# Minibinder variants against sulfurtransferase TusD

The target is sulfurtransferase TusD from Alteromonadaceae.

Target sequence: MATFGLLVTHAPFEQQHAFTAYRFALSALALGHEIKGVFFYQAGVQNANSYQAGHSDEFNVHQAWVELSAQHGIPLNVCVTAANRRGVINAQDAKDNDRQGFNLTEPFIEVGLGDLVQLSQVSDRVIQF

Starting binder sequence: GKEELLKEIDKMLDAAADALEELGDSNLIIIAELFSGFTVEELIEFIVKHTEKRREKRRKRRQ

Predicted complex (target, then binder):
């Protein structure tokens, strides 16, 4: 049994990287390993965007992360700086910046890069997607 | 083939892990793109085997 952290750096709609990360998590759990958390960074913060409508892909990677987190208690941590820069904001960010809406909600939580360091400390391996 | 590629990746990861342990840092991030063309299950199996090998190696060195 091993423990994994996932570093997701790609958006769900550009290539298969985010989907592959989800598949990795699902398969690792089925094989009796642990996923300690997922850290969304760079373009990967778009996995937390609840407003995305798929163009040609029927599979909803955003919802898949939500369900996986609910089933296994896996933290879904989103880099606050990368998210805000890319228009992925929670209710508090929207208020603070006088925006009309927000698109980042639980179970996705805004965090700093220190949480990636912590994830690497509690995981046997961190896998970057 | 795939077997030769896995052997090369295993050697590279061992060298990187040895270097990180000499520096007192055991945090190694594995980039999944190194395994393009492999199934997710093959990737998990490789990483688990490598991780267990590293744990055993560390245990023997400290005894």
């Amino acid at each position: 049994m091993a423990t994994f952290g996932l570093l997701v750096t790609h958006a769900p709609f550009e290539q298969q990287h985010a989907f592959t990360a989800y598949r990795f998590a699902l398969s690792a759990l089925a094989l009796g390993h642990e996923i300690k958390g997922v850290f969304f960074y760079q373009a990967g913060v778009q996995n937390a965007n609840s407003y995305q409508a798929g163009h040609s892909d029927e599979f909803n990677v955003h919802q898949a992360w939500v369900e996986l987190s609910a089933q296994h208690g896996i933290p879904l941590n989103v880099c606050v700086t990368a998210a805000n820069r890319r228009g992925v904001i929670n209710a508090q960010d929207a208020k603070d910046n006088d925006r009309q809406g927000f698109n980042l909600t639980e179970p996705f939580i805004e965090v700093g890069l220190g949480d990636l360091v912590q994830l690497s400390q509690v995981s046997d391996r961190v896998i970057q997607f | 083939g795939k077997e030769e590629l896995l052997k090369e990746i295993d050697k590279m990861l061992d060298a990187a892990a040895d270097a990180l342990e000499e520096l007192g840092d055991s945090n190694l991030i594995i980039i999944a793109e190194l395994f393009s063309g492999f199934t997710v299950e093959e990737l998990i199996e490789f990483i688990v085997k490598h991780t267990e090998k590293r744990r055993e190696k560390r245990r023997k060195r400290r005894q």

All structures here are predicted, and binding outcomes are computed from their interfaces rather than measured.

1. The modeled complex suggests that changing binder glutamate 33 to leucine and isoleucine 47 to leucine greatly loosens binding relative to the starting design. Originally, loop residue Glu33 hydrogen-bonds to target His17, while Ile47 in helix 2 rests against target Phe4, Phe24, Arg125 and Ile127. The variant has no reliable placement on the target, and either edit could be responsible. The start remains the working design.

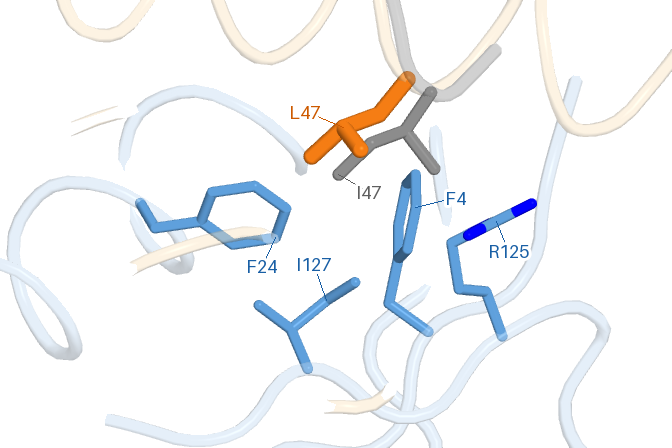
Isoleucine 47 to leucine, with the old side chain gray, the new one orange, and target Phe4, Phe24, Arg125 and Ile127 blue. Dashes in these pictures mark polar contacts in a single prediction; the text goes by what most predictions agree on, which may be fewer bonds.

2. Scoring isoleucine 30 to arginine suggests poorer binding. Ile30, in the binder's strand, makes backbone hydrogen bonds with target Val126 and Gln128 and lies against target Arg125. The new contacts are uncertain, but placing one arginine beside another plausibly trades nonpolar packing for charge repulsion.

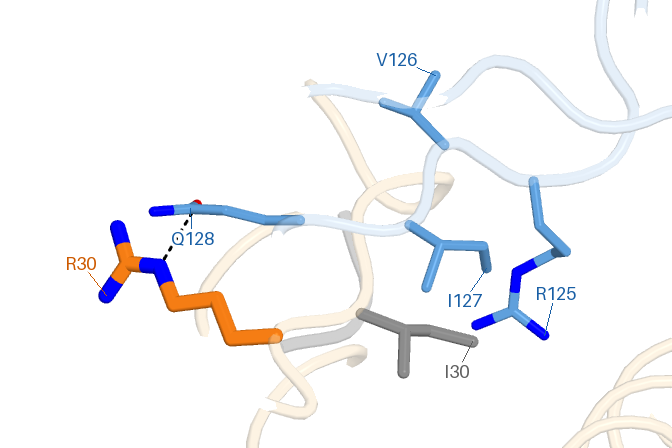
Isoleucine 30 to arginine, beside target Arg125, Val126, Ile127 and Gln128.

3. The predicted effect of valine 40 to tryptophan with arginine 55 to lysine is to weaken binding sharply. In binder helix 2, Val40 contacts target Arg23 and Phe24, while Arg55 forms a salt bridge with target Asp124 and a hydrogen bond to the target's Met1 backbone. No dependable complex emerges. Tryptophan may crowd its site, or lysine may fail to bridge both partners.

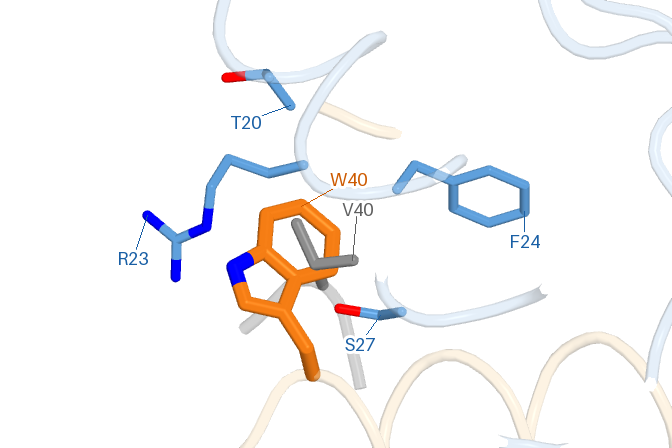
Valine 40 to tryptophan, with target Thr20, Arg23, Phe24 and Ser27.

4. The isoleucine 44 to valine variant is predicted to perform about on par with the working design and is not kept. From helix 2, Ile44 reaches target Phe24, Ser27, Ala28 and Leu31. The shorter valine retains Phe24 and Ala28, which may be enough, even though binder Glu41 also loses its hydrogen bond to target Ser27.

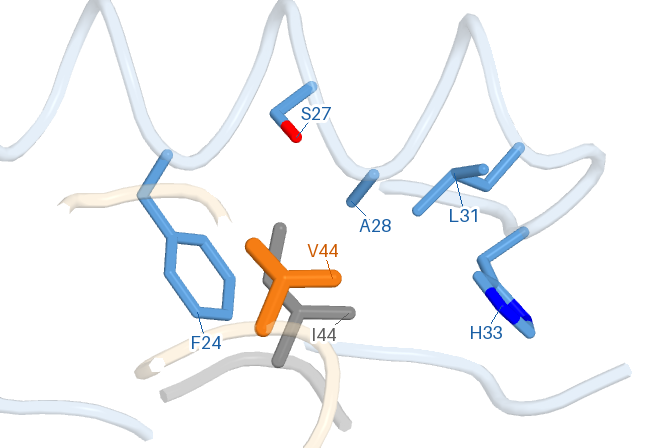
Isoleucine 44 to valine, among target Phe24, Ser27, Ala28, Leu31 and His33.

5. Histidine 50 to glutamate with arginine 55 to histidine is predicted to be very detrimental to binding. Both sit in binder helix 2, where His50 only grazes target Arg125 and Arg55 holds target Met1 and Asp124. The variant cannot be placed with confidence. A shorter, mostly neutral histidine probably cannot replace the salt bridge, though Glu50 may also contribute to the loss.

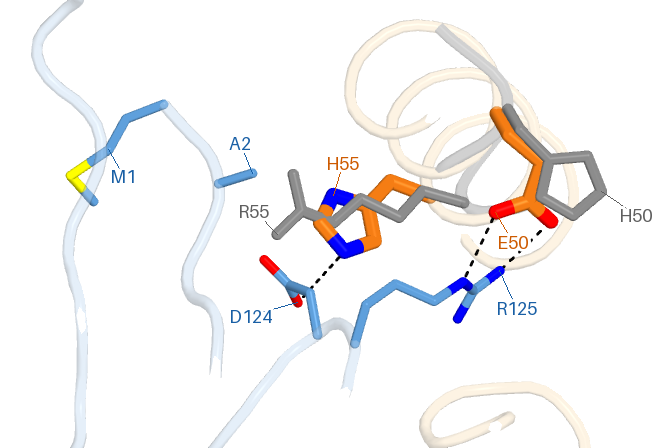
Arginine 55 to histidine and histidine 50 to glutamate, with target Met1, Ala2, Asp124 and Arg125.

6. The binder is modified through arginine 55 to asparagine alone, and its predicted affinity falls. Asn55 makes no lasting target contact, giving up the bonds to target Asp124 and Met1, and binder Arg58 now approaches the like-charged target Arg125. This suggests that position 55 needs arginine's reach and charge.

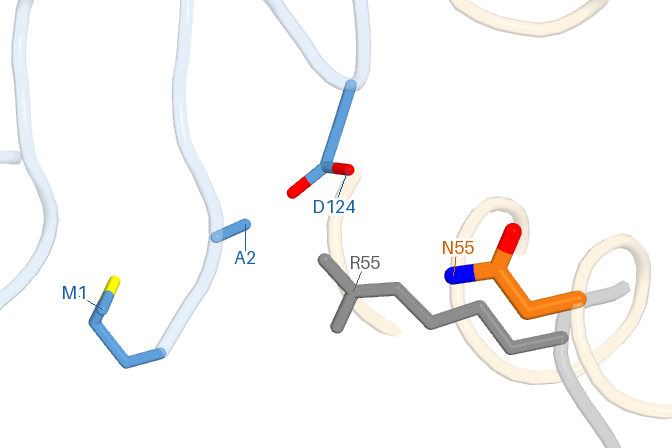
Arginine 55 to asparagine, with target Met1, Ala2 and Asp124.

7. Modeling suggests that isoleucine 29 to histidine loosens binding considerably. Ile29, in the binder's strand, sits against target Val126, whereas the variant finds no convincing bound arrangement. A branched, nonpolar side chain suits both a strand and a valine neighbor, and the more polar histidine probably serves neither as well.

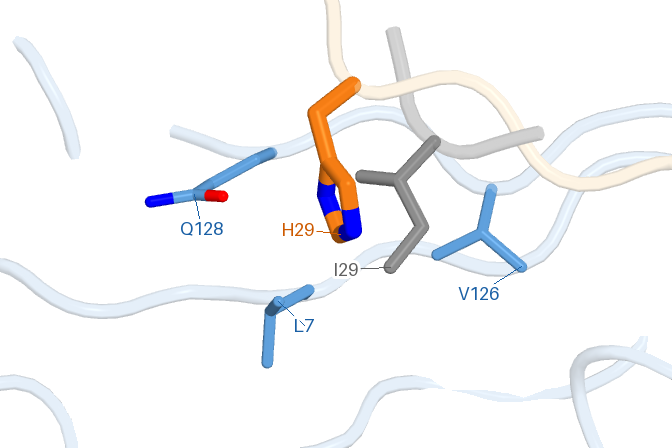
Isoleucine 29 to histidine, near target Leu7, Val126 and Gln128.

8. Scoring valine 48 to histidine suggests essentially unchanged binding, and the working design keeps valine. Either side chain at this helix 2 position leans on His33 in a target loop. The preserved contact suggests room here for a larger, more polar residue.

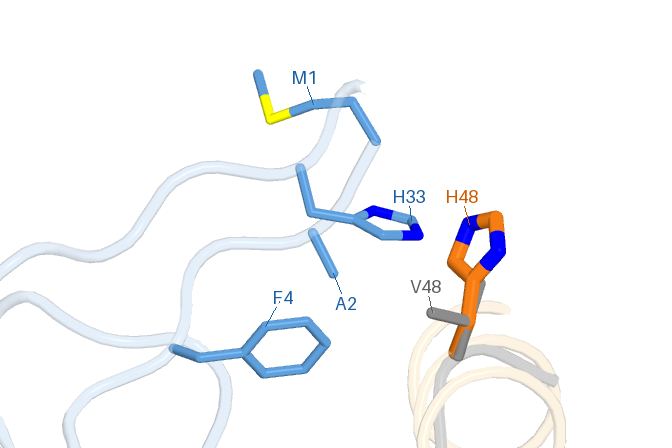
Valine 48 to histidine, with target Met1, Ala2, Phe4 and His33.

9. What leucine 43 to tryptophan does to predicted binding is weaken it. Leu43 in helix 2 touches target Phe24, and tryptophan extends to target Ile127 and Phe129 as well. Binder Thr51 gains a hydrogen bond to target Arg125, but binder Ile47 loses target Phe24 and Ile127. The large ring seems to win its contacts at the expense of a better-fitting neighbor.

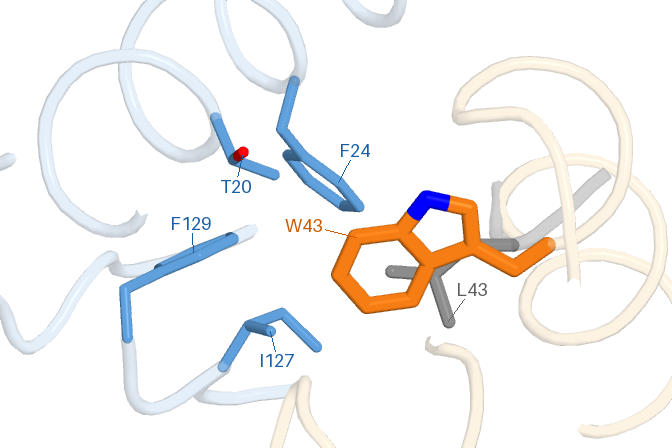
Leucine 43 to tryptophan, with target Thr20, Phe24, Ile127 and Phe129.

10. The isoleucine 30 to glycine variant performs far worse than the working design in prediction, with no trustworthy bound structure. Glycine could in principle keep the backbone bonds to target Val126 and Gln128. However, it offers target Arg125 no side chain, and its flexibility may unsettle the binder's strand.

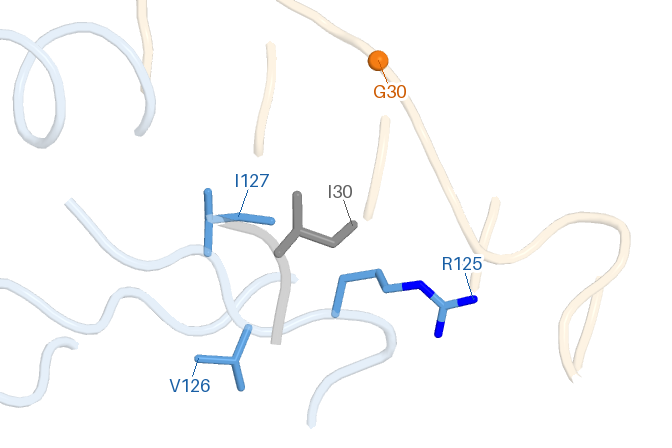
Isoleucine 30 to glycine, laid onto the working design's pose beside target Arg125, Val126 and Ile127.

11. Isoleucine 31 to proline is predicted to be highly beneficial for binding, and it enters the working design. This strand position only brushes target Gln128 before and after, but nearby binder Leu28 gains contact with target Arg125. Proline restricts the backbone, so it may hold this segment in a shape suited to pairing with the target's strand.

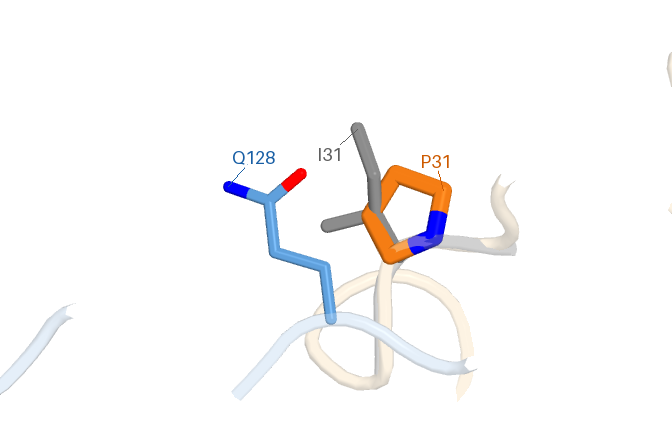
Isoleucine 31 to proline, beside target Gln128.

12. With leucine 13 to tyrosine, the binder's predicted affinity falls steeply. Neither residue makes steady target contact from helix 1. Elsewhere, target Arg125 loses its packing with binder Leu28, gains a hydrogen bond with binder His50, and is no longer close to binder Arg54. These mixed changes do not settle the cause, though the larger tyrosine may disturb the binder's fold.

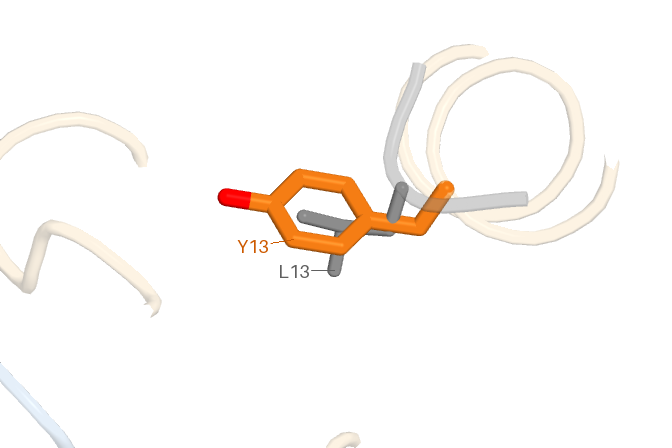
Leucine 13 to tyrosine, with no target residue close enough to draw.

13. The model suggests that glutamate 33 to leucine, now on its own, greatly loosens binding. In the working design this loop glutamate only lightly touches target His10 and His17, and the variant has no reliable placement. Such faint contacts hardly explain so large a loss, but an acidic side chain may suit the histidines or the loop itself.

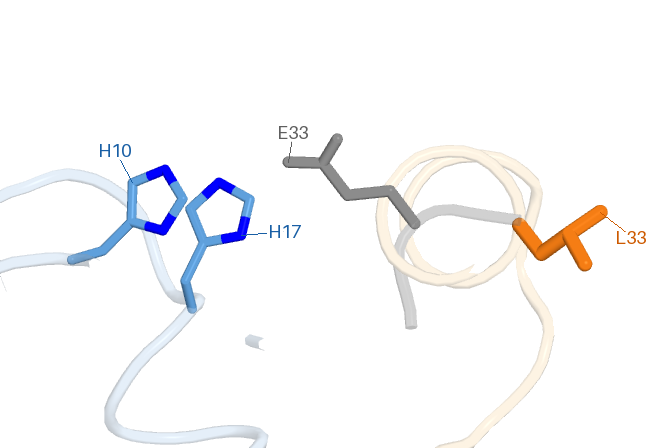
Glutamate 33 to leucine, laid onto the working design's pose near target His10 and His17.

14. Scoring proline 31 to leucine suggests much poorer binding. Binder Pro31 has only a glancing contact with target Gln128 to lose, yet the complex becomes uncertain without it. Since isoleucine and leucine both trail proline, backbone shape probably matters more here than nonpolar bulk.

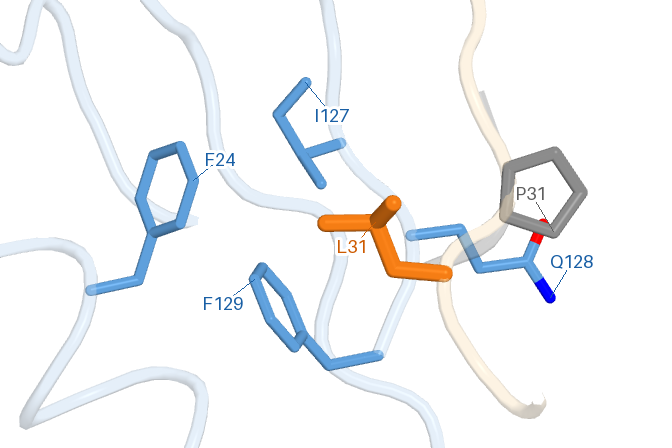
Proline 31 to leucine, with target Phe24, Ile127, Gln128 and Phe129.

15. The expected effect of valine 40 to glutamine is to weaken binding. Binder Gln40 still meets target Arg23 and Phe24 and adds a hydrogen bond to the target's Thr20 backbone, while binder Glu41 loses its bond to target Ser27. That exchange may not repay the cost of burying a polar amide where compact valine fits.

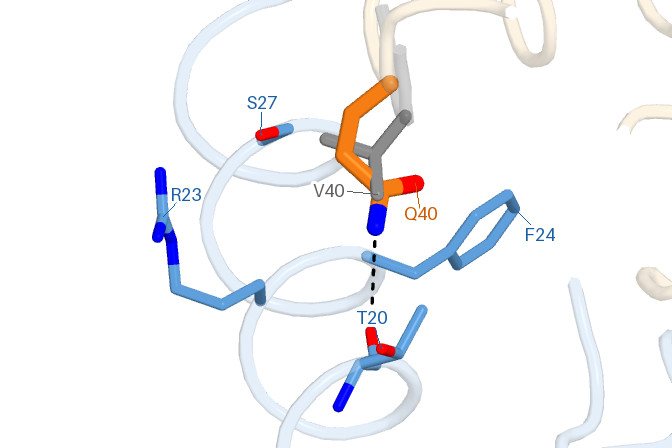
Valine 40 to glutamine, with target Thr20, Arg23, Phe24 and Ser27.

16. The leucine 43 to arginine variant is computed to perform about as well as the working design and is not carried forward. Arginine only skims target Thr20 and Phe24, while binder Val48 gains contact with target Phe4. Leucine's own packing against target Phe24 therefore appears dispensable.

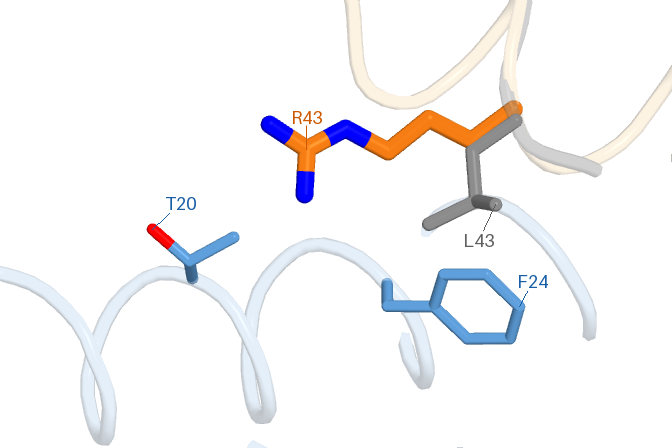
Leucine 43 to arginine, near target Thr20 and Phe24.

17. Asparagine 27 to phenylalanine with alanine 32 to leucine is predicted to be strongly detrimental to binding. In the loops flanking the binder's strand, position 27 trades target Ser120 for Val117 and Gln121, while position 32 keeps target Gln128 and Phe129 and adds Thr20. Target Arg125 gains a salt bridge with binder Asp25 but loses binder Leu28, and binder Val48 picks up target Phe4. The added bulk may shift the strand unfavorably, though neither edit can be singled out.

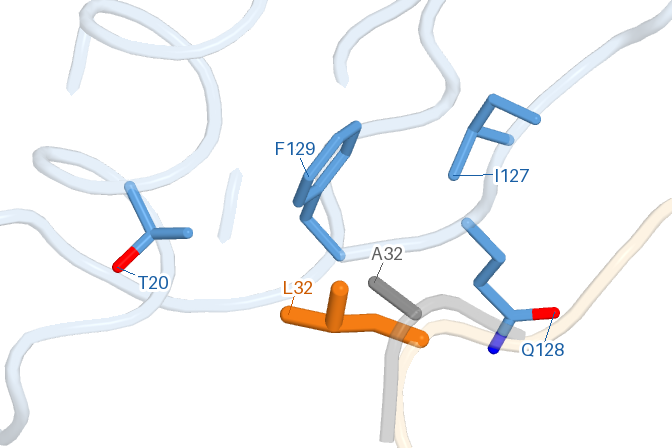
Alanine 32 to leucine, with target Thr20, Ile127, Gln128 and Phe129.

18. The binder is modified through leucine 5 to arginine, and its predicted affinity rises, so Arg5 joins Pro31 in the working design. This helix 1 position has no steady target contact in either form, leaving the gain unexplained by the interface. A charged side chain may simply suit this part of the binder better.

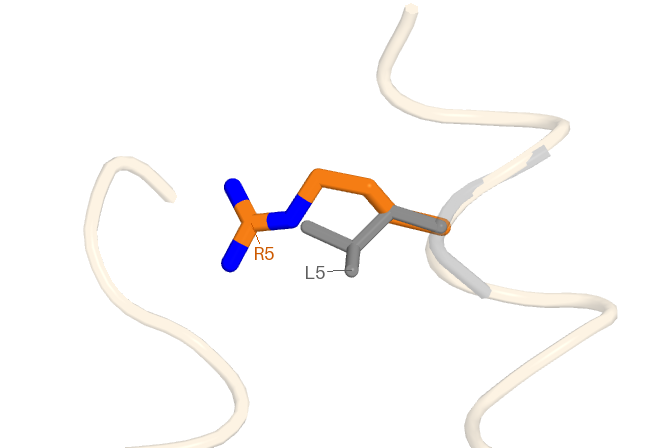
Leucine 5 to arginine, with no target residue near enough to show.

19. The modeled complex suggests that serine 26 to asparagine with leucine 43 to alanine tightens binding, and both edits are kept. Binder loop residue Asn26 just reaches target Arg125, where serine had no steady contact. Ala43 gives up target Phe24, but binder Ile47 regains contact with that ring and binder Val48 meets target Phe4. A small residue may let helix 2 settle better, although the two edits' contributions are not separated.

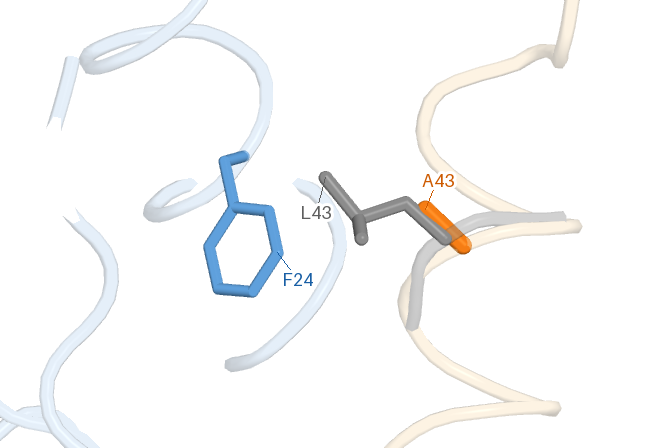
Leucine 43 to alanine, near target Phe24.

The best design overall carries Arg5, Asn26, Pro31 and Ala43. Its interface is confidently modeled, and it is predicted to bind far better than the start.

Final binder sequence: GKEERLKEIDKMLDAAADALEELGDNNLIIPAELFSGFTVEEAIEFIVKHTEKRREKRRKRRQ

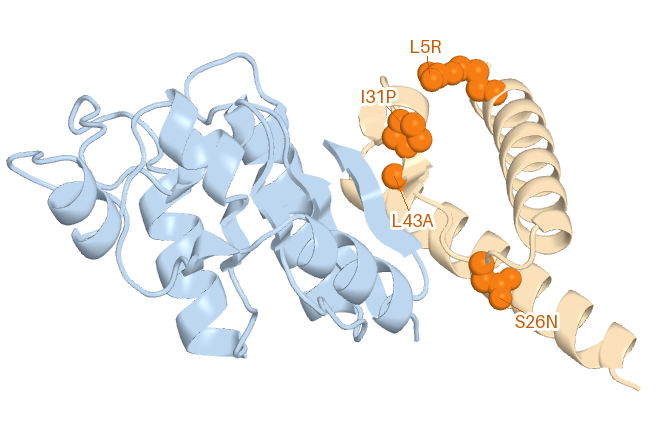
The whole final complex, with the target pale blue, the binder pale orange, and side chains that differ from the start as orange spheres.

The predictions favor a binder that pairs a strand with the target's Arg125 to Phe129 strand. Binder Leu28, Ile30 and Ala32 supply backbone hydrogen bonds to target Val126 and Gln128, with binder Asn27 against target Ser120. Branched, nonpolar side chains are favored at binder positions 29 and 30, proline at 31 and glutamate at 33.

Alongside that strand, the predictions favor a helix whose nonpolar Val40, Ile44 and Ile47 surround target Phe24. Binder Glu41 bonds to target Ser27, Thr51 rests on target Asp124, and the long, positive Arg55 links target Asp124 and Met1. There is some latitude, as binder position 44 accepts valine, 48 accepts histidine, and 43 accepts arginine or, alongside Asn26, alanine.

The predictions disfavor histidine at binder position 29, arginine or glycine at 30, leucine at 31 or 33, glutamine at 40, tryptophan at 43, a short neutral residue at 55, and bulk added at 27 and 32 together. Away from the interface, they prefer arginine to leucine at 5 and leucine to tyrosine at 13. Extra contacts alone do not ensure better predicted binding, especially when they displace existing ones.